The most distinctive residue of this site was a proline, sitting where a loop gave way to a helix and offering a rigid, greasy surface with threonines on either side. It belonged to a carrier domain-containing protein from Candidatus Woesebacteria, and the sequence used may be only one domain of that protein. The binder was a 76-residue minibinder. Structures and binding effects alike were computed here, never measured, so whether any of these designs really binds is unknown.

Target sequence: MDETLNINKIKELLASQIGVEPEDIDEEDFFTEDLHMTPTDLTDFTNVLEKEGFNTAKVDFTEIETVGDLIEALFQHEELK

Starting design: SRRRRRRRELRQKAFILIAVLMQFVRNGPPDDEVDRVERLAREVIERIEANGFDDEFADDLREMRELLDELERQRS

Co-folded model of the target and the binder:
């Protein structure tokens, strides 16, 4: 498993969703204040992640504030070995 | 300050809970998470009110309440 490739993919998907370049996304960015996402934007992004094969069903979104939080949560619940 | 820190925390919690509630309404809630998320959302509403942020968060409160009501209708 290559965590770096998955992290890059997640950033690419997020950048495409909100209309920025992947290089503009830092893991320390808050979805609200730094990326200016609405709750609808985040909900739509989770559907994109599911479509691309990431398992969001076990992610505890109530603990998510930054891009890095989401990335970390996705890998904590990795179903593949 | 403590008040500024509490406001920031509650804004972030309201944001994520609204997103999660929207996901539950759209896609059907996971059976083992819906009660916990509803309780967390109601706790955030109470904290906003207890801190006197009602007017500042009026749109967030309305949306959280509407989503909670919709979820209850779907589960009934």
């Amino acid at each position: 498993m290559d965590e770096t490739l998955n992290i890059n993919k997640i950033k690419e998907l997020l950048a495409s969703q909100i209309g920025v370049e992947p290089e503009d996304i830092d893991e320390e960015d808050f979805f609200t204040e730094d990326l200016h996402m609405t709750p609808t934007d985040l909900t739509d992004f989770t559907n994109v992640l599911e479509k691309e094969g990431f398992n969001t069903a076990k992610v505890d979104f109530t603990e998510i504030e930054t891009v890095g939080d989401l990335i970390e949560a996705l890998f904590q619940h990795e179903e593949l070995k | 300050s403590r008040r500024r820190r509490r406001r920031r925390e509650l804004r972030q919690k309201a944001f994520i809970l609204i997103a999660v509630l929207m996901q539950f309404v759209r896609n059907g809630p996971p059976d083992d998470e819906v009660d916990r998320v509803e309780r967390l959302a109601r706790e955030v509403i109470e904290r906003i009110e207890a801190n006197g942020f009602d007017d500042e968060f009026a749109d967030d409160l309305r949306e959280m309440r509407e989503l909670l009501d919709e979820l209850e209708r779907q589960r009934s």

That proline is the target's Pro39. In the starting model, the binder's first helix covered it with Phe15, Ile18, Ala19 and Met22. Phe15 also reached the target's Phe31, Thr32, Met37, Thr38 and Leu42. Around this core, the binder's Gln12 lay against the target's Phe30, Ile16 against Phe61 and Thr62, and Arg26 paired with Asp44. From the second helix, Arg36 paired with Asp60 and Leu40 touched Thr62. This design was the first baseline.

## Mutant 1: Asn23 and His26

When asparagine in place of Gln23 and histidine in place of Arg26 were introduced into the baseline, binding to the target was predicted to be weakened. Both positions lie late in helix 1. Gln23 had only grazed the target's Thr43 and Thr46, while Arg26 had rested on Thr43 and formed a salt bridge with Asp44. The model could not place the mutant reliably, so its new contacts are unknown. Histidine, usually neutral, may have given up the charge pairing, but the two swaps were not separated. The baseline stayed as it was.

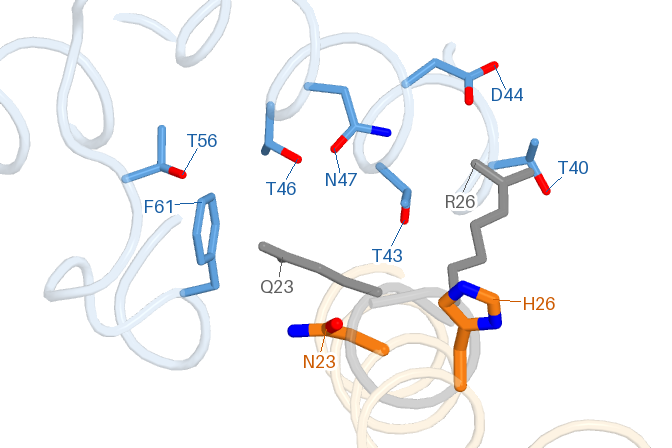
Close-up of asparagine in place of Gln23 and histidine in place of Arg26, old side chains gray and new ones orange, with target residues including Thr43, Thr46 and Asp44 in blue. Dashes in these pictures mark polar contacts in a single prediction; the text goes by what most predictions agree on, which may be fewer bonds.

## Mutant 2: Leu19

Versus the baseline, leucine in place of Ala19 was predicted to bind worse. Ala19 sat mid-helix against the target's Pro39 and Leu42, and its backbone hydrogen-bonded to Thr43. No dependable pose emerged for the mutant. The likeliest reason is size: leucine is much bulkier than alanine, and this spot was already in close contact. Ala19 was kept.

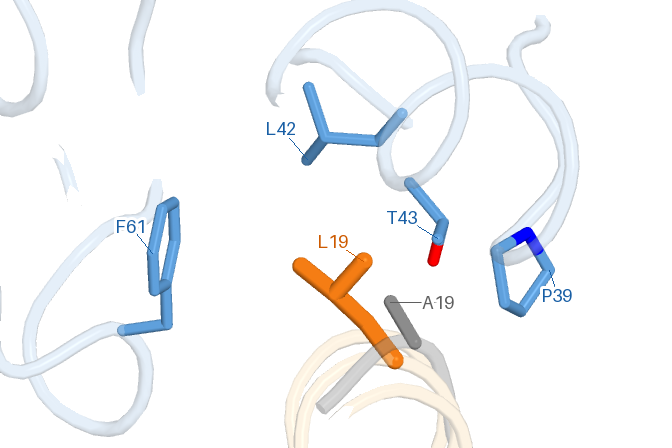
Close-up of leucine in place of Ala19, with the target's Pro39, Leu42, Thr43 and Phe61.

## Mutant 3: Glu36

As a result of glutamate in place of Arg36, affinity toward the target was predicted to be lost, by a plain margin. Arg36, on helix 2, had formed a salt bridge with the target's Asp60. The mutant's own pose was unreliable, but the swap put a negative charge where a positive one had faced an aspartate, so repulsion probably replaced attraction. Arg36 remained.

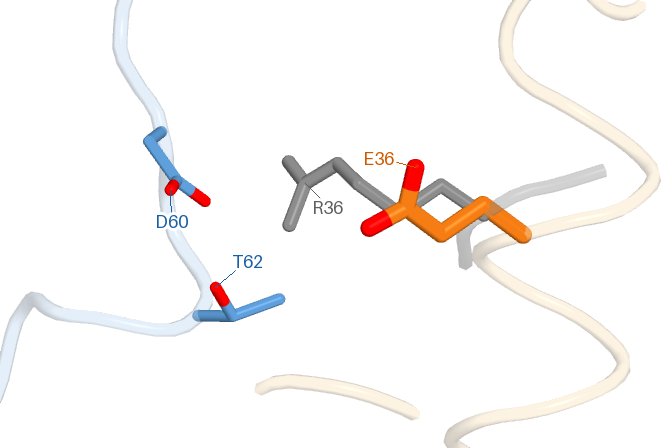
Close-up of glutamate in place of Arg36, with the target's Asp60 and Thr62.

## Mutant 4: Leu18 and Tyr40

With leucine in place of Ile18 and tyrosine in place of Leu40, the binder was predicted to hold the target less firmly. Ile18 had packed against the target's Pro39 from helix 1, and Leu40 against Thr62 from helix 2. The mutant could not be placed with confidence, so the contacts explain neither the loss nor which swap caused it. Neither was carried forward.

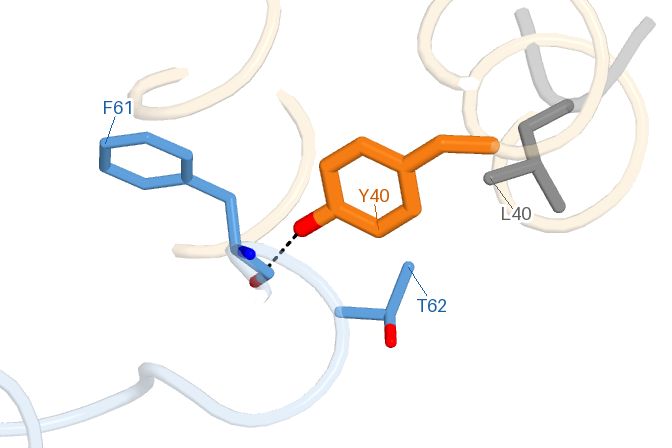
Close-up of tyrosine in place of Leu40, with the target's Phe61 and Thr62.

## Mutant 5: Leu15 and Thr26

When leucine in place of Phe15 and threonine in place of Arg26 were introduced into the baseline, binding to the target was predicted to be greatly weakened. Phe15 had the broadest contact of any binder residue, touching the target's Phe31, Thr32, Met37, Thr38, Pro39 and Leu42. Arg26 had its salt bridge with Asp44. No reliable pose was found. Leucine lacks the aromatic ring and threonine the charge, and either loss could have contributed. Both original residues stayed.

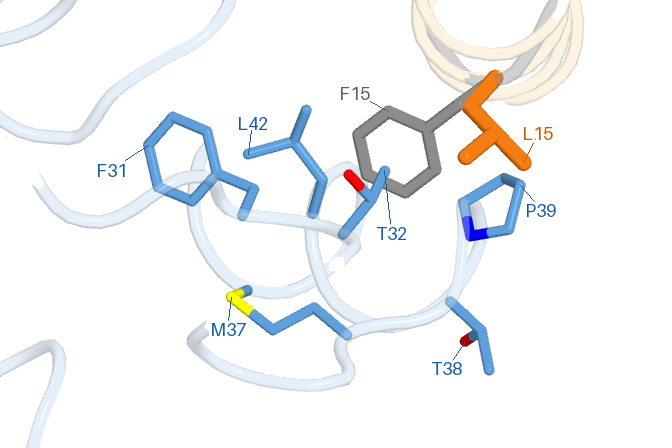
Close-up of leucine in place of Phe15, laid onto the earlier design's pose, with the target's Phe31, Thr32, Met37, Thr38, Pro39 and Leu42.

## Mutant 6: Arg12

Versus the baseline, arginine in place of Gln12 was predicted to bind far better. Near the start of helix 1, Gln12 had touched only the target's Phe30. Arg12 kept that contact, added one with Glu65 and formed a salt bridge with Glu33. A positive charge between two glutamates is the probable reason. Arg12 was carried forward, making this mutant the new baseline.

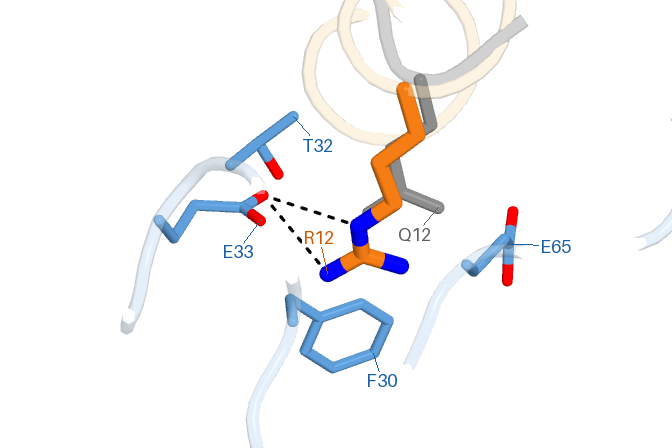
Close-up of arginine in place of Gln12, with the target's Phe30, Thr32, Glu33 and Glu65.

## Mutant 7: Glu12 and Ala44

As a result of glutamate in place of Arg12 and alanine in place of Val44, affinity toward the target was predicted to be lost, and by a large margin. Glu12 still lay against the target's Phe30, but its negative charge now sat close to those of Glu33 and Glu65. Val44, on helix 2, had no steady target contact before or after. Charge repulsion at position 12 is therefore the likelier cause, though the swaps were not tested apart. Arg12 and Val44 were retained.

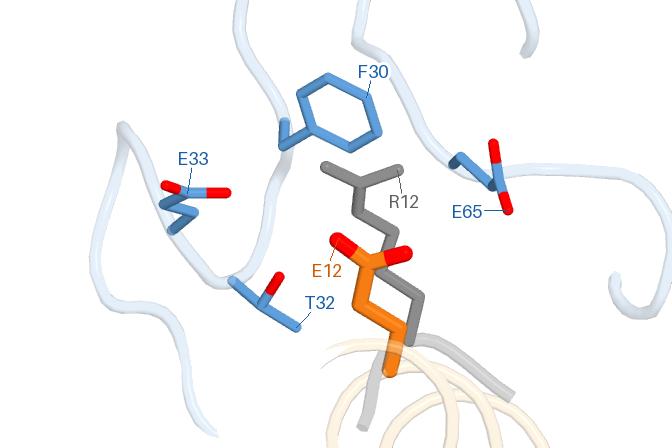
Close-up of glutamate in place of Arg12, with the target's Phe30, Thr32, Glu33 and Glu65.

## Mutant 8: Ile12 and Thr20

With isoleucine in place of Arg12 and threonine in place of Val20, the binder was predicted to hold the target far less firmly. Ile12 still packed on the target's Phe30 and Glu65 but could not pair with Glu33; the binder's Arg8 picked up that salt bridge instead. Val20 had packed on Phe61, whereas Thr20 only brushed Phe61 and Thr62. Losing the charge at position 12 and some greasy contact at position 20 may both have mattered. The baseline was unchanged.

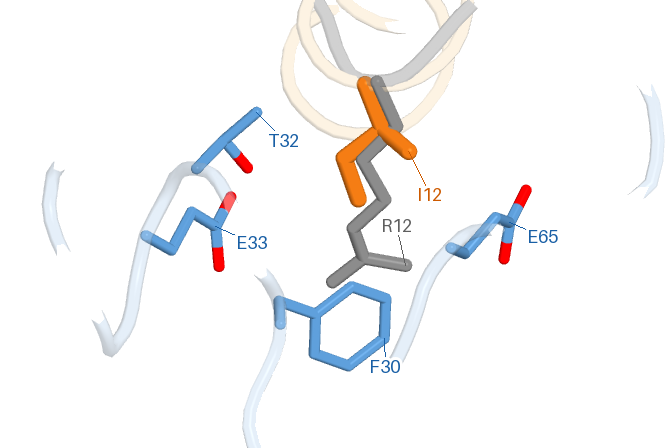
Close-up of isoleucine in place of Arg12, with the target's Phe30, Thr32, Glu33 and Glu65.

## Mutant 9: Gln26 and Lys36

When glutamine in place of Arg26 and lysine in place of Arg36 were introduced into the baseline, binding to the target was predicted to be essentially unchanged. Gln26 lost the salt bridge with the target's Asp44 and merely grazed Thr43 and Asn47. Lys36 kept the salt bridge with Asp60 but not the hydrogen bond Arg36 had made to Thr62. Preserving the positive charge at position 36 may explain why little changed there. Neither swap was kept.

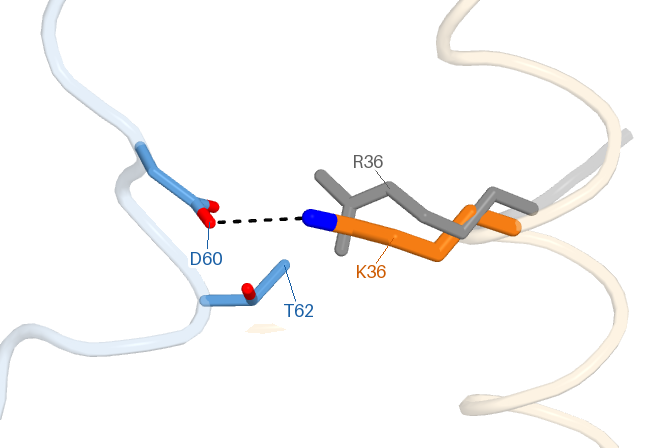
Close-up of lysine in place of Arg36, with the target's Asp60 and Thr62.

## Mutant 10: Lys17 and Gly19

Versus the baseline, lysine in place of Leu17 and glycine in place of Ala19 were together predicted to bind far worse. Leu17 had only skimmed the target's Thr62, while Ala19 had packed on Pro39 and Leu42 and hydrogen-bonded to Thr43 through its backbone. The mutant had no trustworthy pose. Glycine tends to loosen helices, which may have hurt, but lysine's share is unknown. Both swaps were dropped.

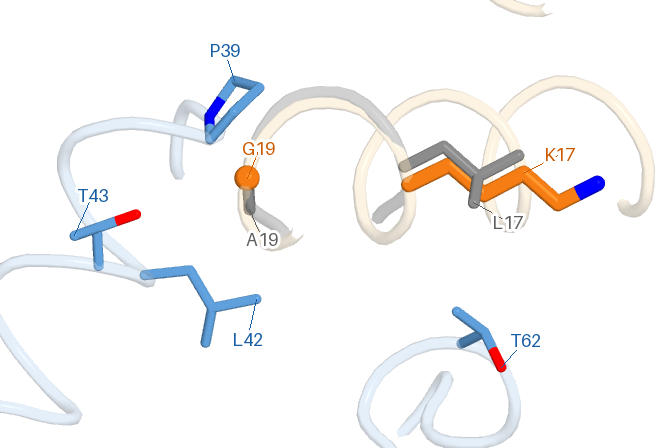
Close-up of glycine in place of Ala19 and lysine in place of Leu17, with the target's Pro39, Leu42, Thr43 and Thr62.

## Mutant 11: Trp15 and Tyr26

As a result of tryptophan in place of Phe15 and tyrosine in place of Arg26, affinity toward the target was predicted to be neither gained nor lost. Trp15 kept every target contact of Phe15 and added a side-chain hydrogen bond to the backbone of Met37. Tyr26 had no steady contact, so the salt bridge with Asp44 was gone. Position 15 seemingly accepted a larger aromatic ring, although a gain there could have masked a loss at position 26. The baseline kept Phe15 and Arg26.

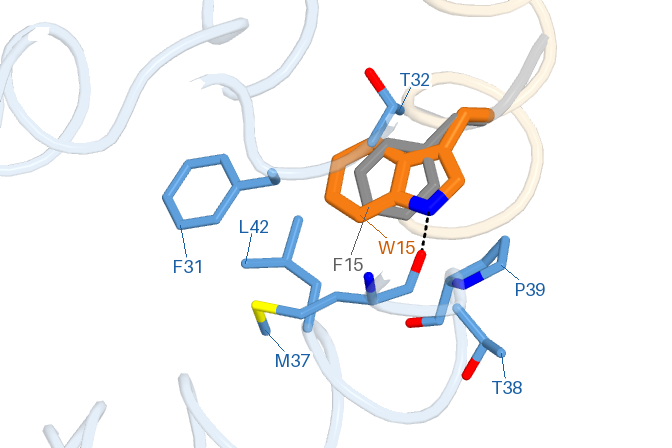
Close-up of tryptophan in place of Phe15, with the target's Phe31, Thr32, Met37, Thr38, Pro39 and Leu42.

## Mutant 12: Leu12 and Lys36

With leucine in place of Arg12 and lysine in place of Arg36, the binder was predicted to hold the target far less firmly. Leu12 packed on the target's Phe30, Thr32 and Glu65, but the salt bridge with Glu33 was lost. Lys36 still paired with Asp60. Since Lys36 had also been present in a mutant that broke even, the missing charge at position 12 is the likelier culprit. Both arginines stayed.

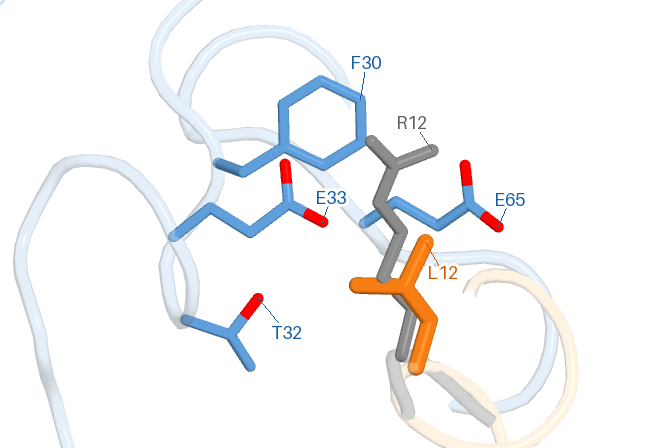
Close-up of leucine in place of Arg12, with the target's Phe30, Thr32, Glu33 and Glu65.

## Mutant 13: Phe17 and Ile22

When phenylalanine in place of Leu17 and isoleucine in place of Met22 were introduced into the baseline, binding to the target was predicted to be improved. Phe17 packed on the target's Thr62, which Leu17 had scarcely reached, while the binder's Leu40 let go of that same threonine. Ile22 kept Met22's contact with Pro39 and added Thr43. The larger side chain at position 17 may have helped, but the credit cannot be divided. Both swaps entered the new baseline.

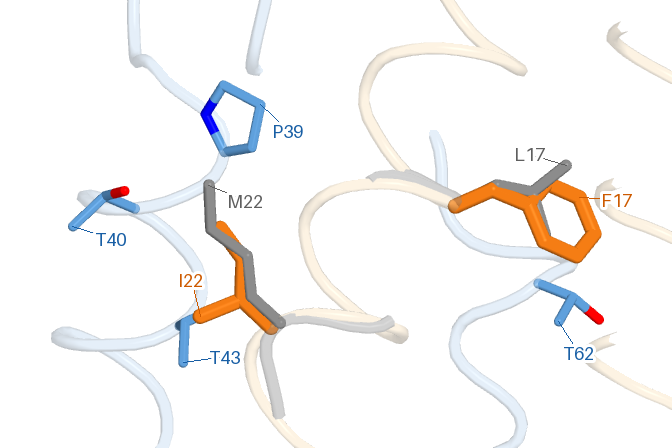
Close-up of isoleucine in place of Met22 and phenylalanine in place of Leu17, with the target's Pro39, Thr40, Thr43 and Thr62.

## Mutant 14: Gln22 and Leu23

Versus the baseline, glutamine in place of Ile22 and leucine in place of Gln23 were together predicted to bind better. Gln22 gave up Pro39 but hydrogen-bonded to the target's Thr40 and Thr43. Leu23 extended Gln23's contact with Thr43 to Thr46 and Phe61. A polar side chain facing threonines and a greasy one reaching a phenylalanine both make chemical sense, though their shares are unknown. Both were carried forward into another new baseline.

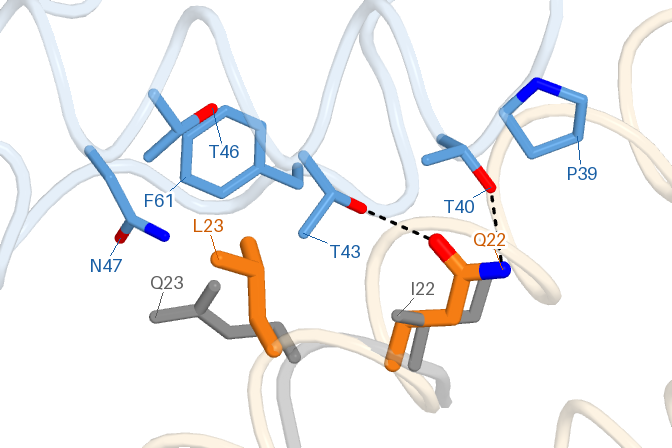
Close-up of glutamine in place of Ile22 and leucine in place of Gln23, with the target's Pro39, Thr40, Thr43, Thr46, Asn47 and Phe61.

## Mutant 15: Ser16

As a result of serine in place of Ile16, affinity toward the target was predicted to be neither gained nor lost. Ile16 had packed on the target's Phe61. Ser16 instead touched Thr62, and its side chain hydrogen-bonded to the backbone of Ile64. Elsewhere, Val20 gained Thr62, but Ala19 lost Leu42 and its backbone hydrogen bond to Thr43. New polar contacts may have offset the lost greasy ones. Ile16 was kept.

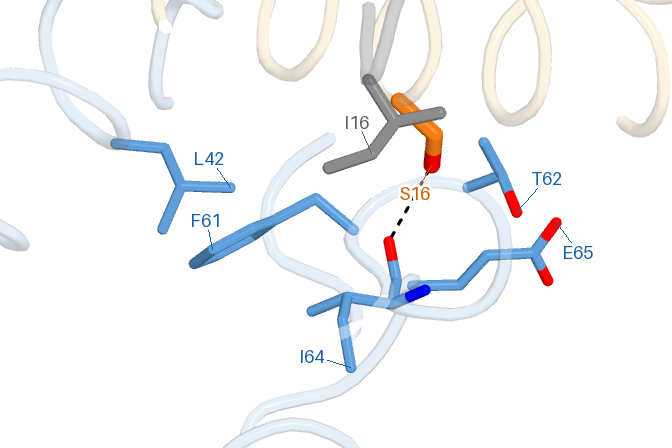
Close-up of serine in place of Ile16, with the target's Leu42, Phe61, Thr62, Ile64 and Glu65.

## Mutant 16: Tyr12 and Val18

With tyrosine in place of Arg12 and valine in place of Ile18, the binder was predicted to hold the target far less firmly. Tyr12 left the target's Phe30 and Glu33, packing on Ile64 and Glu65 and hydrogen-bonding to their backbone. Arg8 took over the salt bridge with Glu33, and Val18 still packed on Pro39. Losing the positive charge at position 12 is the probable reason, though Val18 was not tested alone. Neither swap was kept.

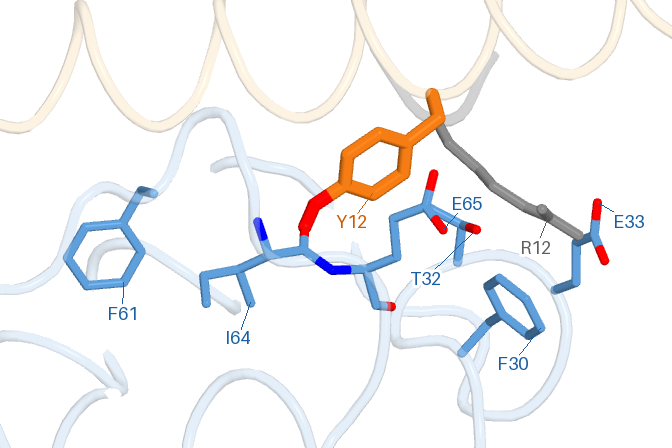
Close-up of tyrosine in place of Arg12, with the target's Phe30, Thr32, Glu33, Phe61, Ile64 and Glu65.

## The best design

The best design was the baseline set by mutant 14. It differed from the start by Arg12, Phe17, Gln22 and Leu23, and was predicted to bind far better.

Final design: SRRRRRRRELRRKAFIFIAVLQLFVRNGPPDDEVDRVERLAREVIERIEANGFDDEFADDLREMRELLDELERQRS

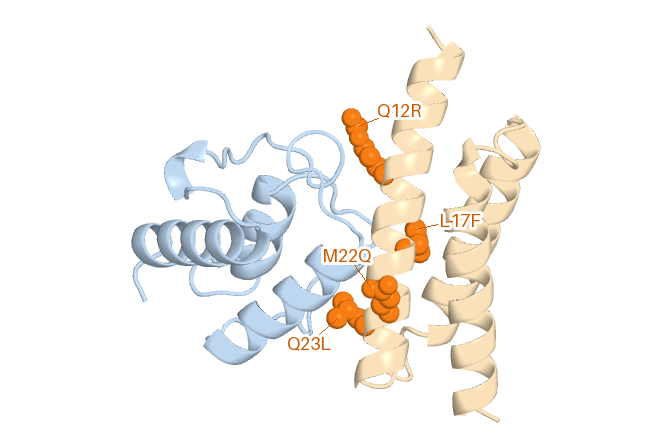
The whole final complex, target pale blue and binder pale orange, with the side chains that differ from the start as orange spheres.

## What this target wants from a binder

The predictions favored a helix laid across Pro39, with a positive charge near one end. Position 12 gave the clearest lesson: arginine, facing the target's Glu33 and Glu65, was the only swap there to help. Glutamate, isoleucine, leucine and tyrosine all came out far worse, each alongside a second swap. Having Arg8 reach Glu33 instead did not rescue the design.

Position 15 favored a large aromatic side chain over the Pro39 pocket; phenylalanine and tryptophan both served, while leucine appeared in a much weaker pair. Position 19 favored alanine: leucine alone was worse, and glycine was part of a far worse pair. Position 36 favored a positive charge opposite Asp60, and glutamate is best avoided.

Phenylalanine at 17, glutamine at 22 and leucine at 23 look promising beside the target's threonines and Phe61, but they were tested only in pairs. Position 16 tolerated either isoleucine or serine. The salt bridge from Arg26 to Asp44 looked less essential, since two paired mutants without it broke even.